# Reshaping a minibinder for a universal stress protein

The target was a universal stress protein from Aquificota, a member of a family associated with bacterial responses to adverse conditions. Its binding site centered on the C-terminal β-strand, flanked on one side by a helix bearing aromatic and charged side chains, and on the other by a second helix and a loop rich in basic residues.

Target sequence: MELRRIVVCVDFSAITPKVLDWAGEEAKRFGAKVELVHVLEETMPRLAQEMLDLHTLYDKLKEVTVKKLDELKEEIEGKFGIEAETKILNGEPFDAILDYLEETKPDLVMVGAHGKKGVRRILLGSVSEKVARKSPVNVAIVKY

Starting minibinder, 71 residues: MQLIIVFKLSDSPLFAIFDFDDNGNITEAYVADDIDDEPKKVKATIEGNKIKLDFSKNPETLLFLVKLKLQ

All structures and all gains or losses in binding were computed, and none was checked by experiment. Each design was made from the best one so far, called the baseline, and compared with it. Target residues are identified as such throughout; all others belong to the binder.

## 1. Val6Met and Pro39Tyr

With Val6Met in the first strand and Pro39Tyr in a loop, the design was expected to be a much weaker binder, and the starting sequence remained the baseline. Val6 had rested against target Ala132 and Val139, sharing a backbone hydrogen bond with the latter, while Pro39 lay against target Arg121. The variant could not be placed reliably on the target, so crowding by the larger side chains was only a possibility.

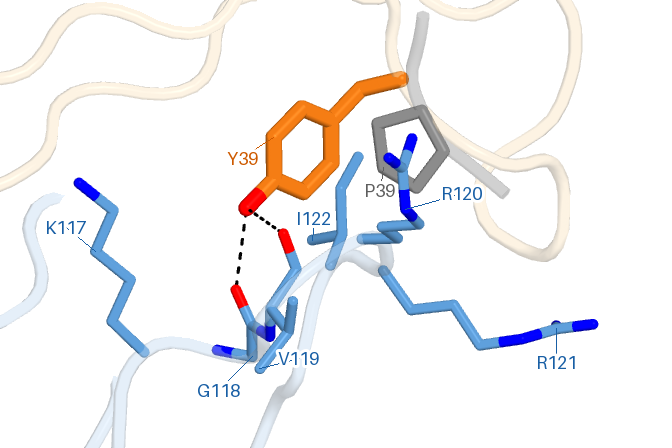
Pro39Tyr is shown beside target residues Lys117 to Ile122, with the old side chain gray, the new one orange and the target's residues blue. Only one of the repeated predictions is pictured each time, with dashes for its possible hydrogen bonds; a bond that most other predictions lack is treated as absent in the text.

## 2. Phe55Thr and Leu63Asp

The loop substitutions Phe55Thr and Leu63Asp were computed to be about neutral and were not kept. Position 55 had no consistent target contact in either form, and Leu63 had only grazed target Met1, a contact that aspartate lacked. There was apparently little interface here to lose.

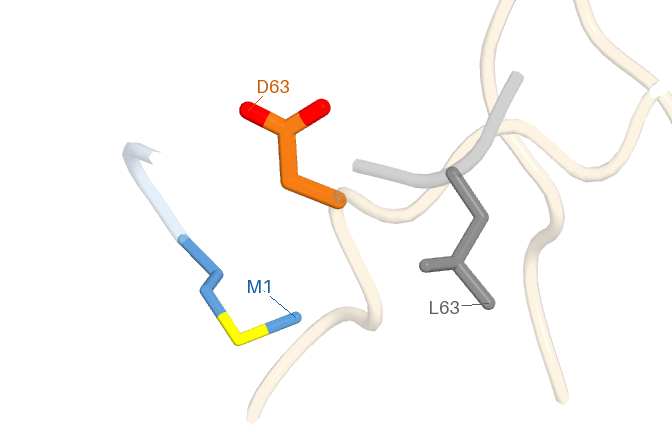
Leu63Asp is shown near target Met1, with the old binder superimposed on the new pose.

## 3. Phe15Tyr and Asp19Asn

Combining Phe15Tyr and Asp19Asn in the second strand left predicted binding about the same, and the baseline stood. Tyrosine preserved the aromatic contact with target Ile122. Asparagine still touched target Lys117 but, being uncharged, gave up the salt bridge, and Ile35 lost contact with target Leu124. Either these losses mattered little or the tyrosine offset them.

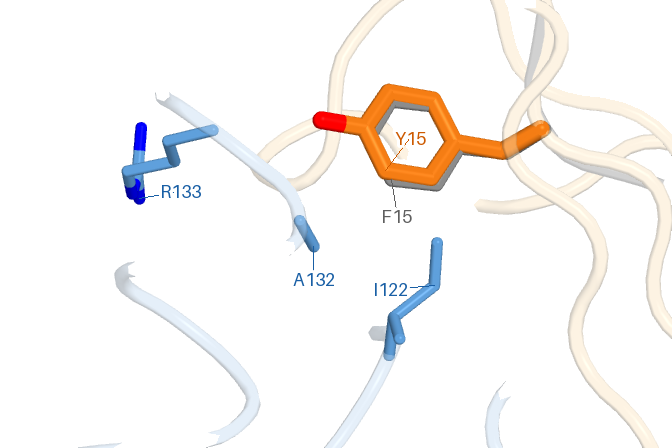
Phe15Tyr is shown with target Ile122, Ala132 and Arg133.

## 4. Ile4Trp and Lys8Val

Ile4Trp in the first strand and Lys8Val in the following loop were computed to be strongly unfavorable and were discarded. Ile4 had met target Ile141 through both backbone and side chain. Lys8 had hydrogen-bonded to the backbone of target Ala132, Arg133 and Ser135, at the end of a helix, where exposed carbonyls suit a positive charge. Valine's side chain cannot make such bonds, and tryptophan may have been too bulky, but no dependable model of the complex emerged to support either explanation.

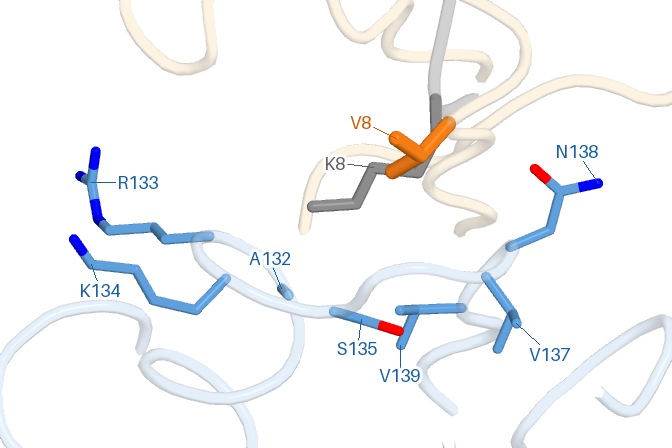
Lys8Val is shown with target residues including Ala132, Arg133, Ser135 and Asn138.

## 5. Asp19Ser and Leu63Glu

The design carrying Asp19Ser in the second strand and Leu63Glu in a loop was expected to be a weaker binder and was dropped. Neither new residue held a target contact, so the salt bridge to target Lys117 vanished; binder Met1 also parted from target Tyr144. Unlike asparagine in design 3, the shorter serine did not stay against the lysine, which may explain part of the difference.

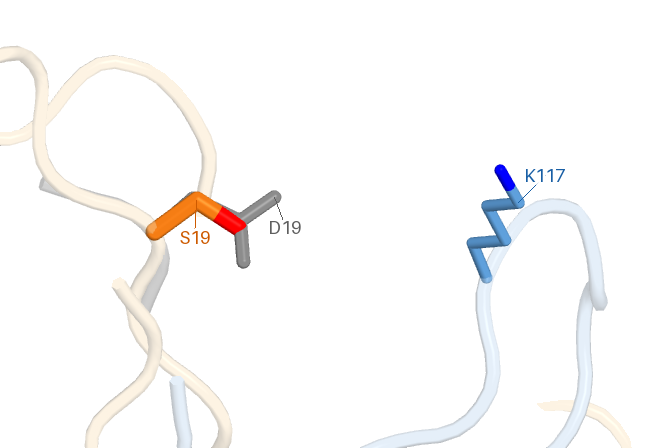
Asp19Ser is shown with target Lys117.

## 6. Asp37Trp and Val66Glu

Two loop substitutions, Asp37Trp and Val66Glu, were computed to be unfavorable, leaving the baseline unchanged. Asp37 had skimmed target Arg120, Arg121 and Ile122, and tryptophan brushed only the arginines. Glu66 lost valine's faint contact with target Trp22. Such marginal contacts did not explain the result, although removing a negative charge near two arginines could have contributed.

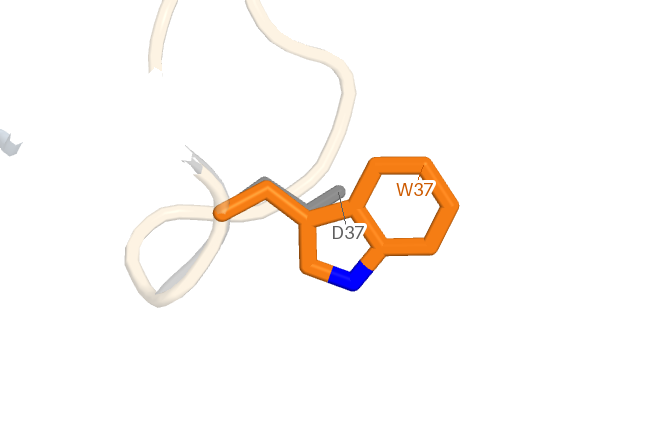
Asp37Trp is shown with no target residue near enough to be drawn.

## 7. Phe20Ile and Leu65Gly

Phe20Ile in the second strand and Leu65Gly in the C-terminal loop gave a design expected to be a stronger binder, which became the baseline. Isoleucine kept phenylalanine's hydrophobic contact with target Trp22. Where Leu65 had only grazed target Glu26, Gly65 made a hydrogen bond to it through its own backbone. Glycine's flexibility may have helped the loop settle, or isoleucine may have fitted better; the paired change could not distinguish these effects.

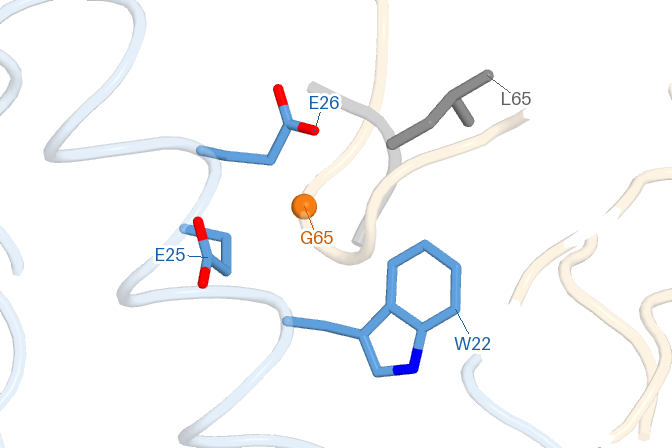
Leu65Gly is shown with target Trp22, Glu25 and Glu26, with the old binder overlaid on the new pose.

## 8. Met1Phe and Gln2Asn

At the start of the first strand, Met1Phe and Gln2Asn were computed to be unfavorable and were not adopted. Met1 had nestled against target Trp22, Lys143 and Tyr144, whereas phenylalanine met target Val142 and Tyr144. Asn2 retained the backbone hydrogen bond with target Lys143. Farther away, Asp19 lost its salt bridge to target Lys117, Ile20 its contact with target Trp22, and Ile35 its backbone bond to target Ile122. These scattered losses suggested a small shift in how the binder sat.

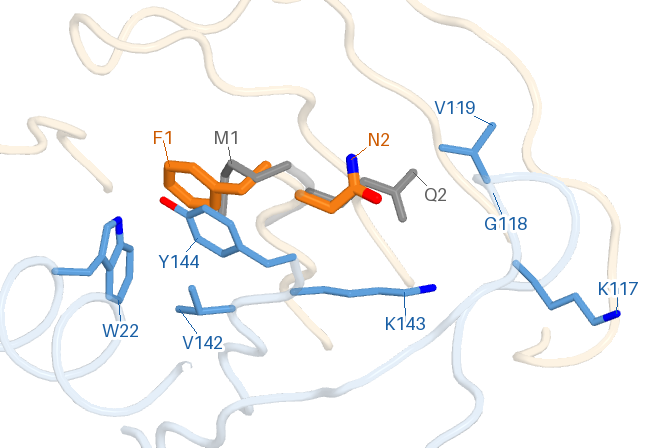
Met1Phe and Gln2Asn are shown with target residues including Trp22, Lys117, Val142, Lys143 and Tyr144.

## 9. Leu3Arg and Leu63Ile

Predicted binding was essentially unchanged by Leu3Arg in the first strand and Leu63Ile in the C-terminal loop, so neither was retained. Arginine stayed against target Trp22 and added a salt bridge to target Glu25, while Ile63 lost leucine's light contacts. Elsewhere, binder Met1 traded target Trp22 and Tyr144 for target Lys18, Ile5 traded target Ala140 for target Trp22, and Asn49 came against target Arg29. The gains and losses may have canceled.

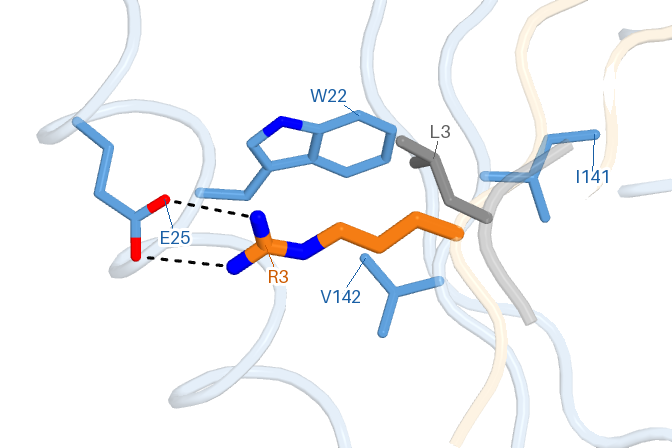
Leu3Arg is shown with target Trp22, Glu25, Ile141 and Val142.

## 10. Met1Arg and Asp19Asn

The strand substitutions Met1Arg and Asp19Asn were expected to make a much weaker binder and were rejected. Arginine kept only glancing contacts with target Trp22 and Lys143, and none with target Tyr144. Asn19 scarcely reached target Lys117, and Ile35 lost its backbone bond to target Ile122. Because Asp19Asn had been tolerated in design 3, replacing hydrophobic methionine with a charged residue was the likelier cause, although the backgrounds differed.

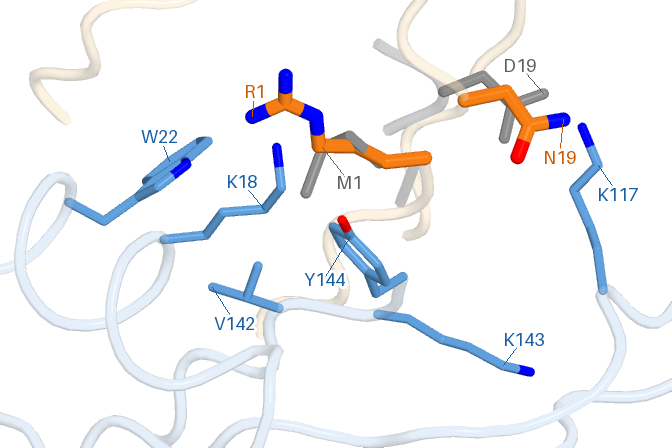
Met1Arg and Asp19Asn are shown with target residues including Trp22, Lys117, Lys143 and Tyr144.

## 11. Gln2Leu and Val6His

Together, Gln2Leu and Val6His in the first strand were computed to be highly unfavorable, and the baseline held. The binder adopted a different pose. The backbone partner of position 2 moved from target Lys143 to target Ile141, while position 6 left target Ala132 and Val139 for target Pro136, Val137 and Asn138. The strand appeared to have slipped along its partner, perhaps because histidine fitted valine's niche poorly or leucine favored more hydrophobic neighbors.

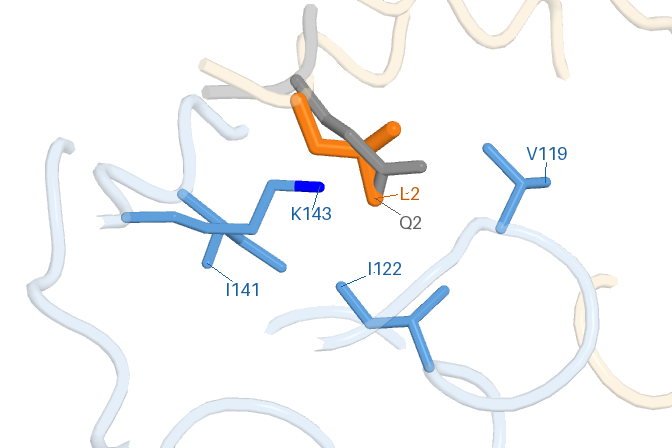
Gln2Leu is shown with target Val119, Ile122, Ile141 and Lys143, with the old binder superimposed on the new pose.

## 12. Ile4Val and Lys8Pro

Ile4Val in the first strand and Lys8Pro just beyond it yielded a design expected to be a far weaker binder, which was set aside. Val4 preserved both kinds of contact with target Ile141. Proline lay against target Pro136, Val137 and Asn138 but, lacking both an amino group and a backbone NH, made none of lysine's hydrogen bonds. The Asp19 salt bridge and Ile35 backbone bond also disappeared. As in design 4, losing Lys8 was a plausible cause, though it was not tested alone.

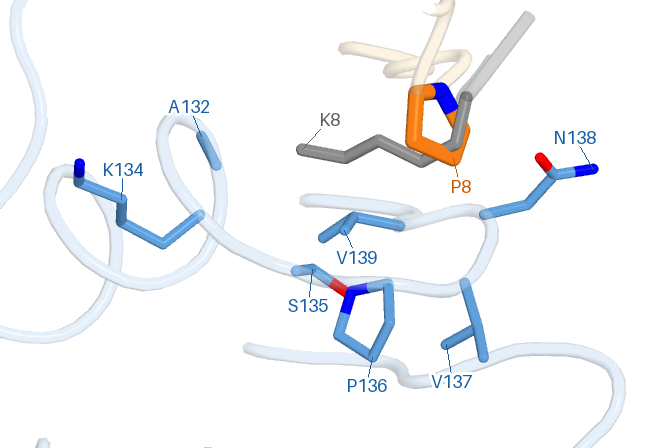
Lys8Pro is shown with target Ala132 and target residues Lys134 to Val139.

## 13. Val6Ala and Pro39Lys

Val6Ala in the first strand, paired with Pro39Lys in a loop, was computed to be very unfavorable and was not carried forward. Alanine kept valine's partners, target Ala132 and Val139, but offered less hydrophobic surface. Lys39 exchanged proline's contact with target Arg121 for hydrogen bonds to the backbone of target Gly118 and Arg120, while Ile35 lost its backbone bond to target Ile122. Looser packing, or added positive charge beside a basic loop, may have outweighed the new bonds.

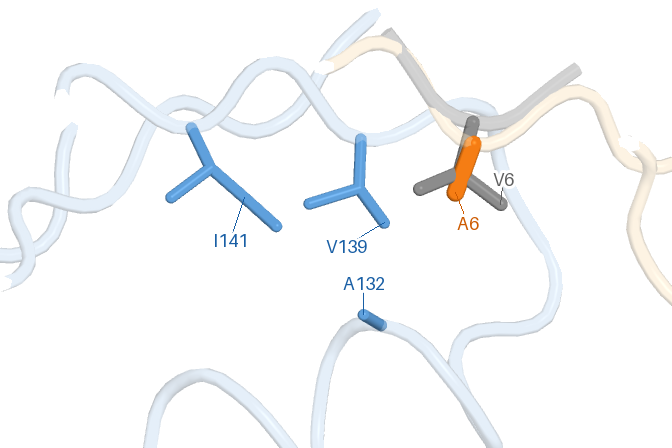
Val6Ala is shown with target Ala132, Val139 and Ile141.

## 14. Gly65His and Val66Met

With Gly65His and Val66Met in the C-terminal loop, the design was expected to bind about as well as the baseline, which stayed in place. His65 lost the backbone hydrogen bond to target Glu26, merely brushing that residue and target Phe30. Met66, like valine, touched the target helix only lightly. The hydrogen bond from position 65 therefore seemed dispensable.

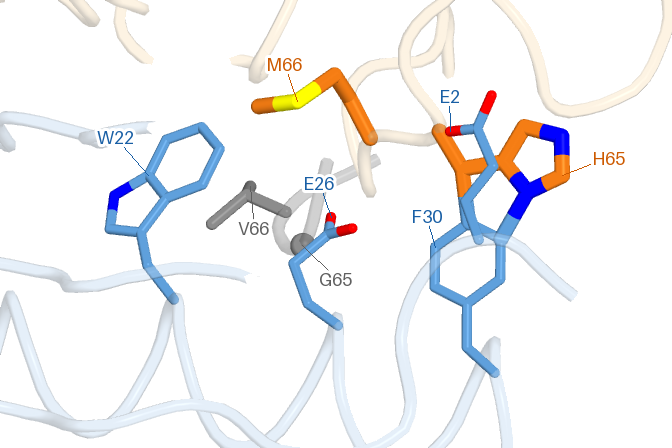
Gly65His and Val66Met are shown with target Glu2, Trp22, Glu26 and Phe30, with the old binder overlaid on the new pose.

## 15. Leu63Val and Gly65Leu

In the same loop, Leu63Val and Gly65Leu were computed to be roughly neutral and were not kept. Val63 settled against target Phe30, which leucine had only grazed, and Leu65 retained the backbone hydrogen bond to target Glu26. That bond evidently did not require glycine, a reason for caution in crediting Leu65Gly alone for design 7.

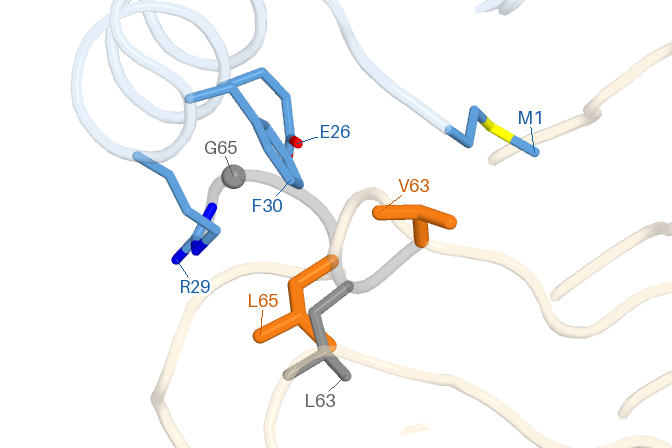
Gly65Leu and Leu63Val are shown with target Met1, Glu26, Arg29 and Phe30, with the old binder superimposed on the new pose.

## 16. Phe15Tyr and Val66Gly

Phe15Tyr in the second strand and Val66Gly in the C-terminal loop were computed to be favorable, and both entered the baseline. Tyr15 lay against target Ile122 just as phenylalanine had. Position 66 exchanged faint contacts with target Trp22 and Glu25 for one with target Arg29, and Ile5 lost contact with target Ala140. These changes did not account for the gain. Glycine may have let the loop lie more comfortably, but neither substitution was isolated.

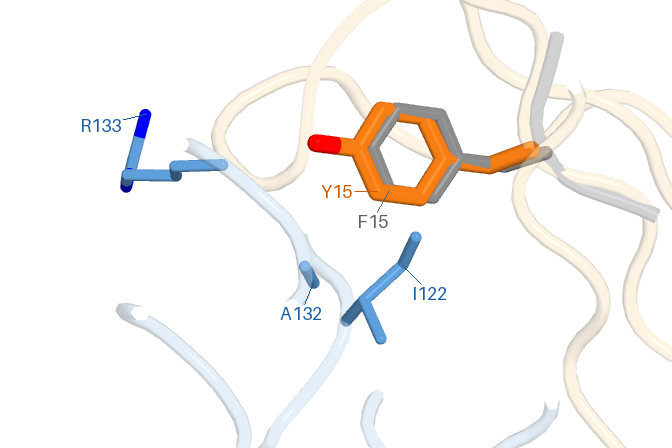
Phe15Tyr is shown beside target Ile122, Ala132 and Arg133.

## 17. Asn49Asp and Leu62Ile

The loop substitutions Asn49Asp and Leu62Ile made no appreciable difference to expected binding, and the baseline was retained. Asp49 turned a slight contact with target Arg29 into a salt bridge. Ile62 kept leucine's backbone bond to that arginine and its contact with target Phe30, and also reached target Met1. However, Gln2 parted from target Lys117 and Glu38 lost its salt bridge to target Arg120, possibly offsetting the gains.

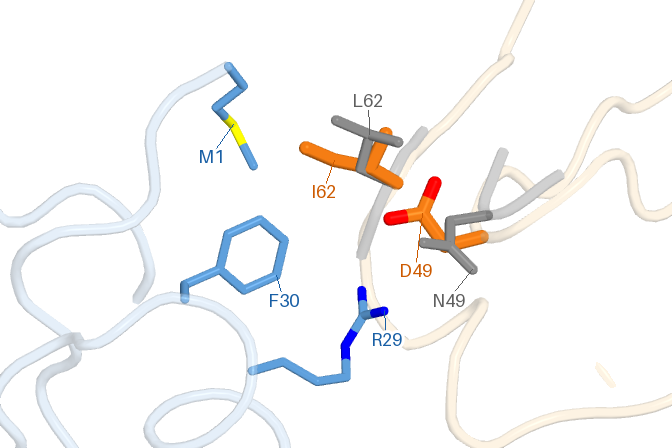
Leu62Ile and Asn49Asp are shown with target Met1, Arg29 and Phe30.

## 18. Asn49Tyr and Leu68Asn

Asn49Tyr and Leu68Asn, both in loops, were expected to produce a weaker binder and were discarded. Tyrosine lay against target Arg29 and Phe30, and Ile5 regained target Ala140. The polar Asn68, however, lost leucine's contact with target Trp22, and binder Met1 separated from target Lys143. Hydrophobic cover for the tryptophan may have been worth more than the added contacts.

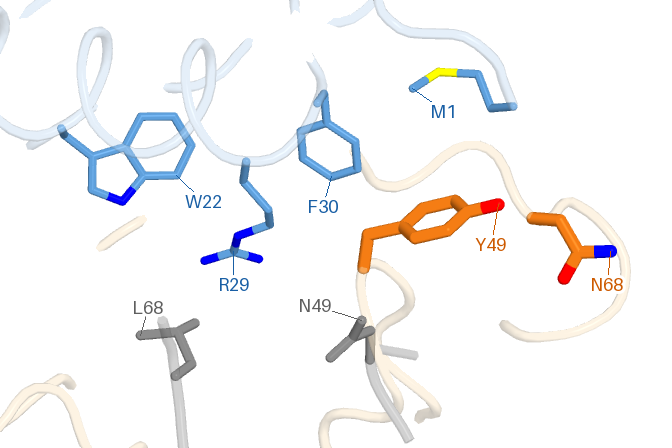
Asn49Tyr and Leu68Asn are shown with target Met1, Trp22, Arg29 and Phe30.

## The resulting binder

Design 16 was the best overall, carrying Phe15Tyr, Phe20Ile, Leu65Gly and Val66Gly. It was expected to be a stronger binder than the starting design, and its interface was modeled with confidence.

Final sequence: MQLIIVFKLSDSPLYAIFDIDDNGNITEAYVADDIDDEPKKVKATIEGNKIKLDFSKNPETLLFGGKLKLQ

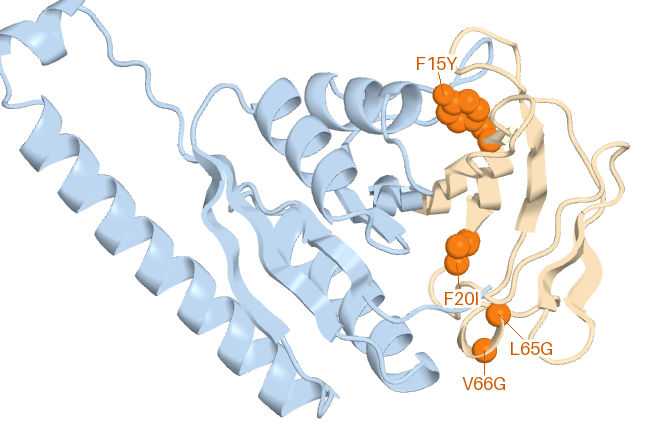
The whole final complex is shown with the target pale blue, the binder pale orange and the side chains that differ from the start as orange spheres.

## What the target wants from a binder

The predictions favored a first strand paired with the target's last, through backbone bonds from Gln2, Ile4 and Val6 to target Lys143, Ile141 and Val139. The preferred side chains were flexible, hydrophobic methionine at position 1, branched aliphatic residues at 4 and 6, and lysine at 8 to donate hydrogen bonds to the target backbone. Every design that altered Val6, or Ile4 and Lys8, was computed to be strongly unfavorable, though paired substitutions left individual contributions uncertain.

Around the target's basic loop, the favored design placed an aromatic ring at 15 and isoleucines at 17 and 35 against target Ile122, with Pro39 against target Arg121. Acidic residues at 19, 34, 36 and 38 complemented target Lys117, Arg120, Arg121 and Arg133. On the other flank, hydrophobic Met1, Leu3, Ile20, Phe64 and Leu68 surrounded target Trp22, while loop positions 63, 65 and 66 accepted some variety, with glycines at the last two in the best design.

The predictions argued against resizing Val6, removing the hydrogen bond donors at position 8, putting charged or polar residues at 1 or 68, and reducing negative charge near the basic loop. New salt bridges brought no computed advantage when other contacts were lost alongside them.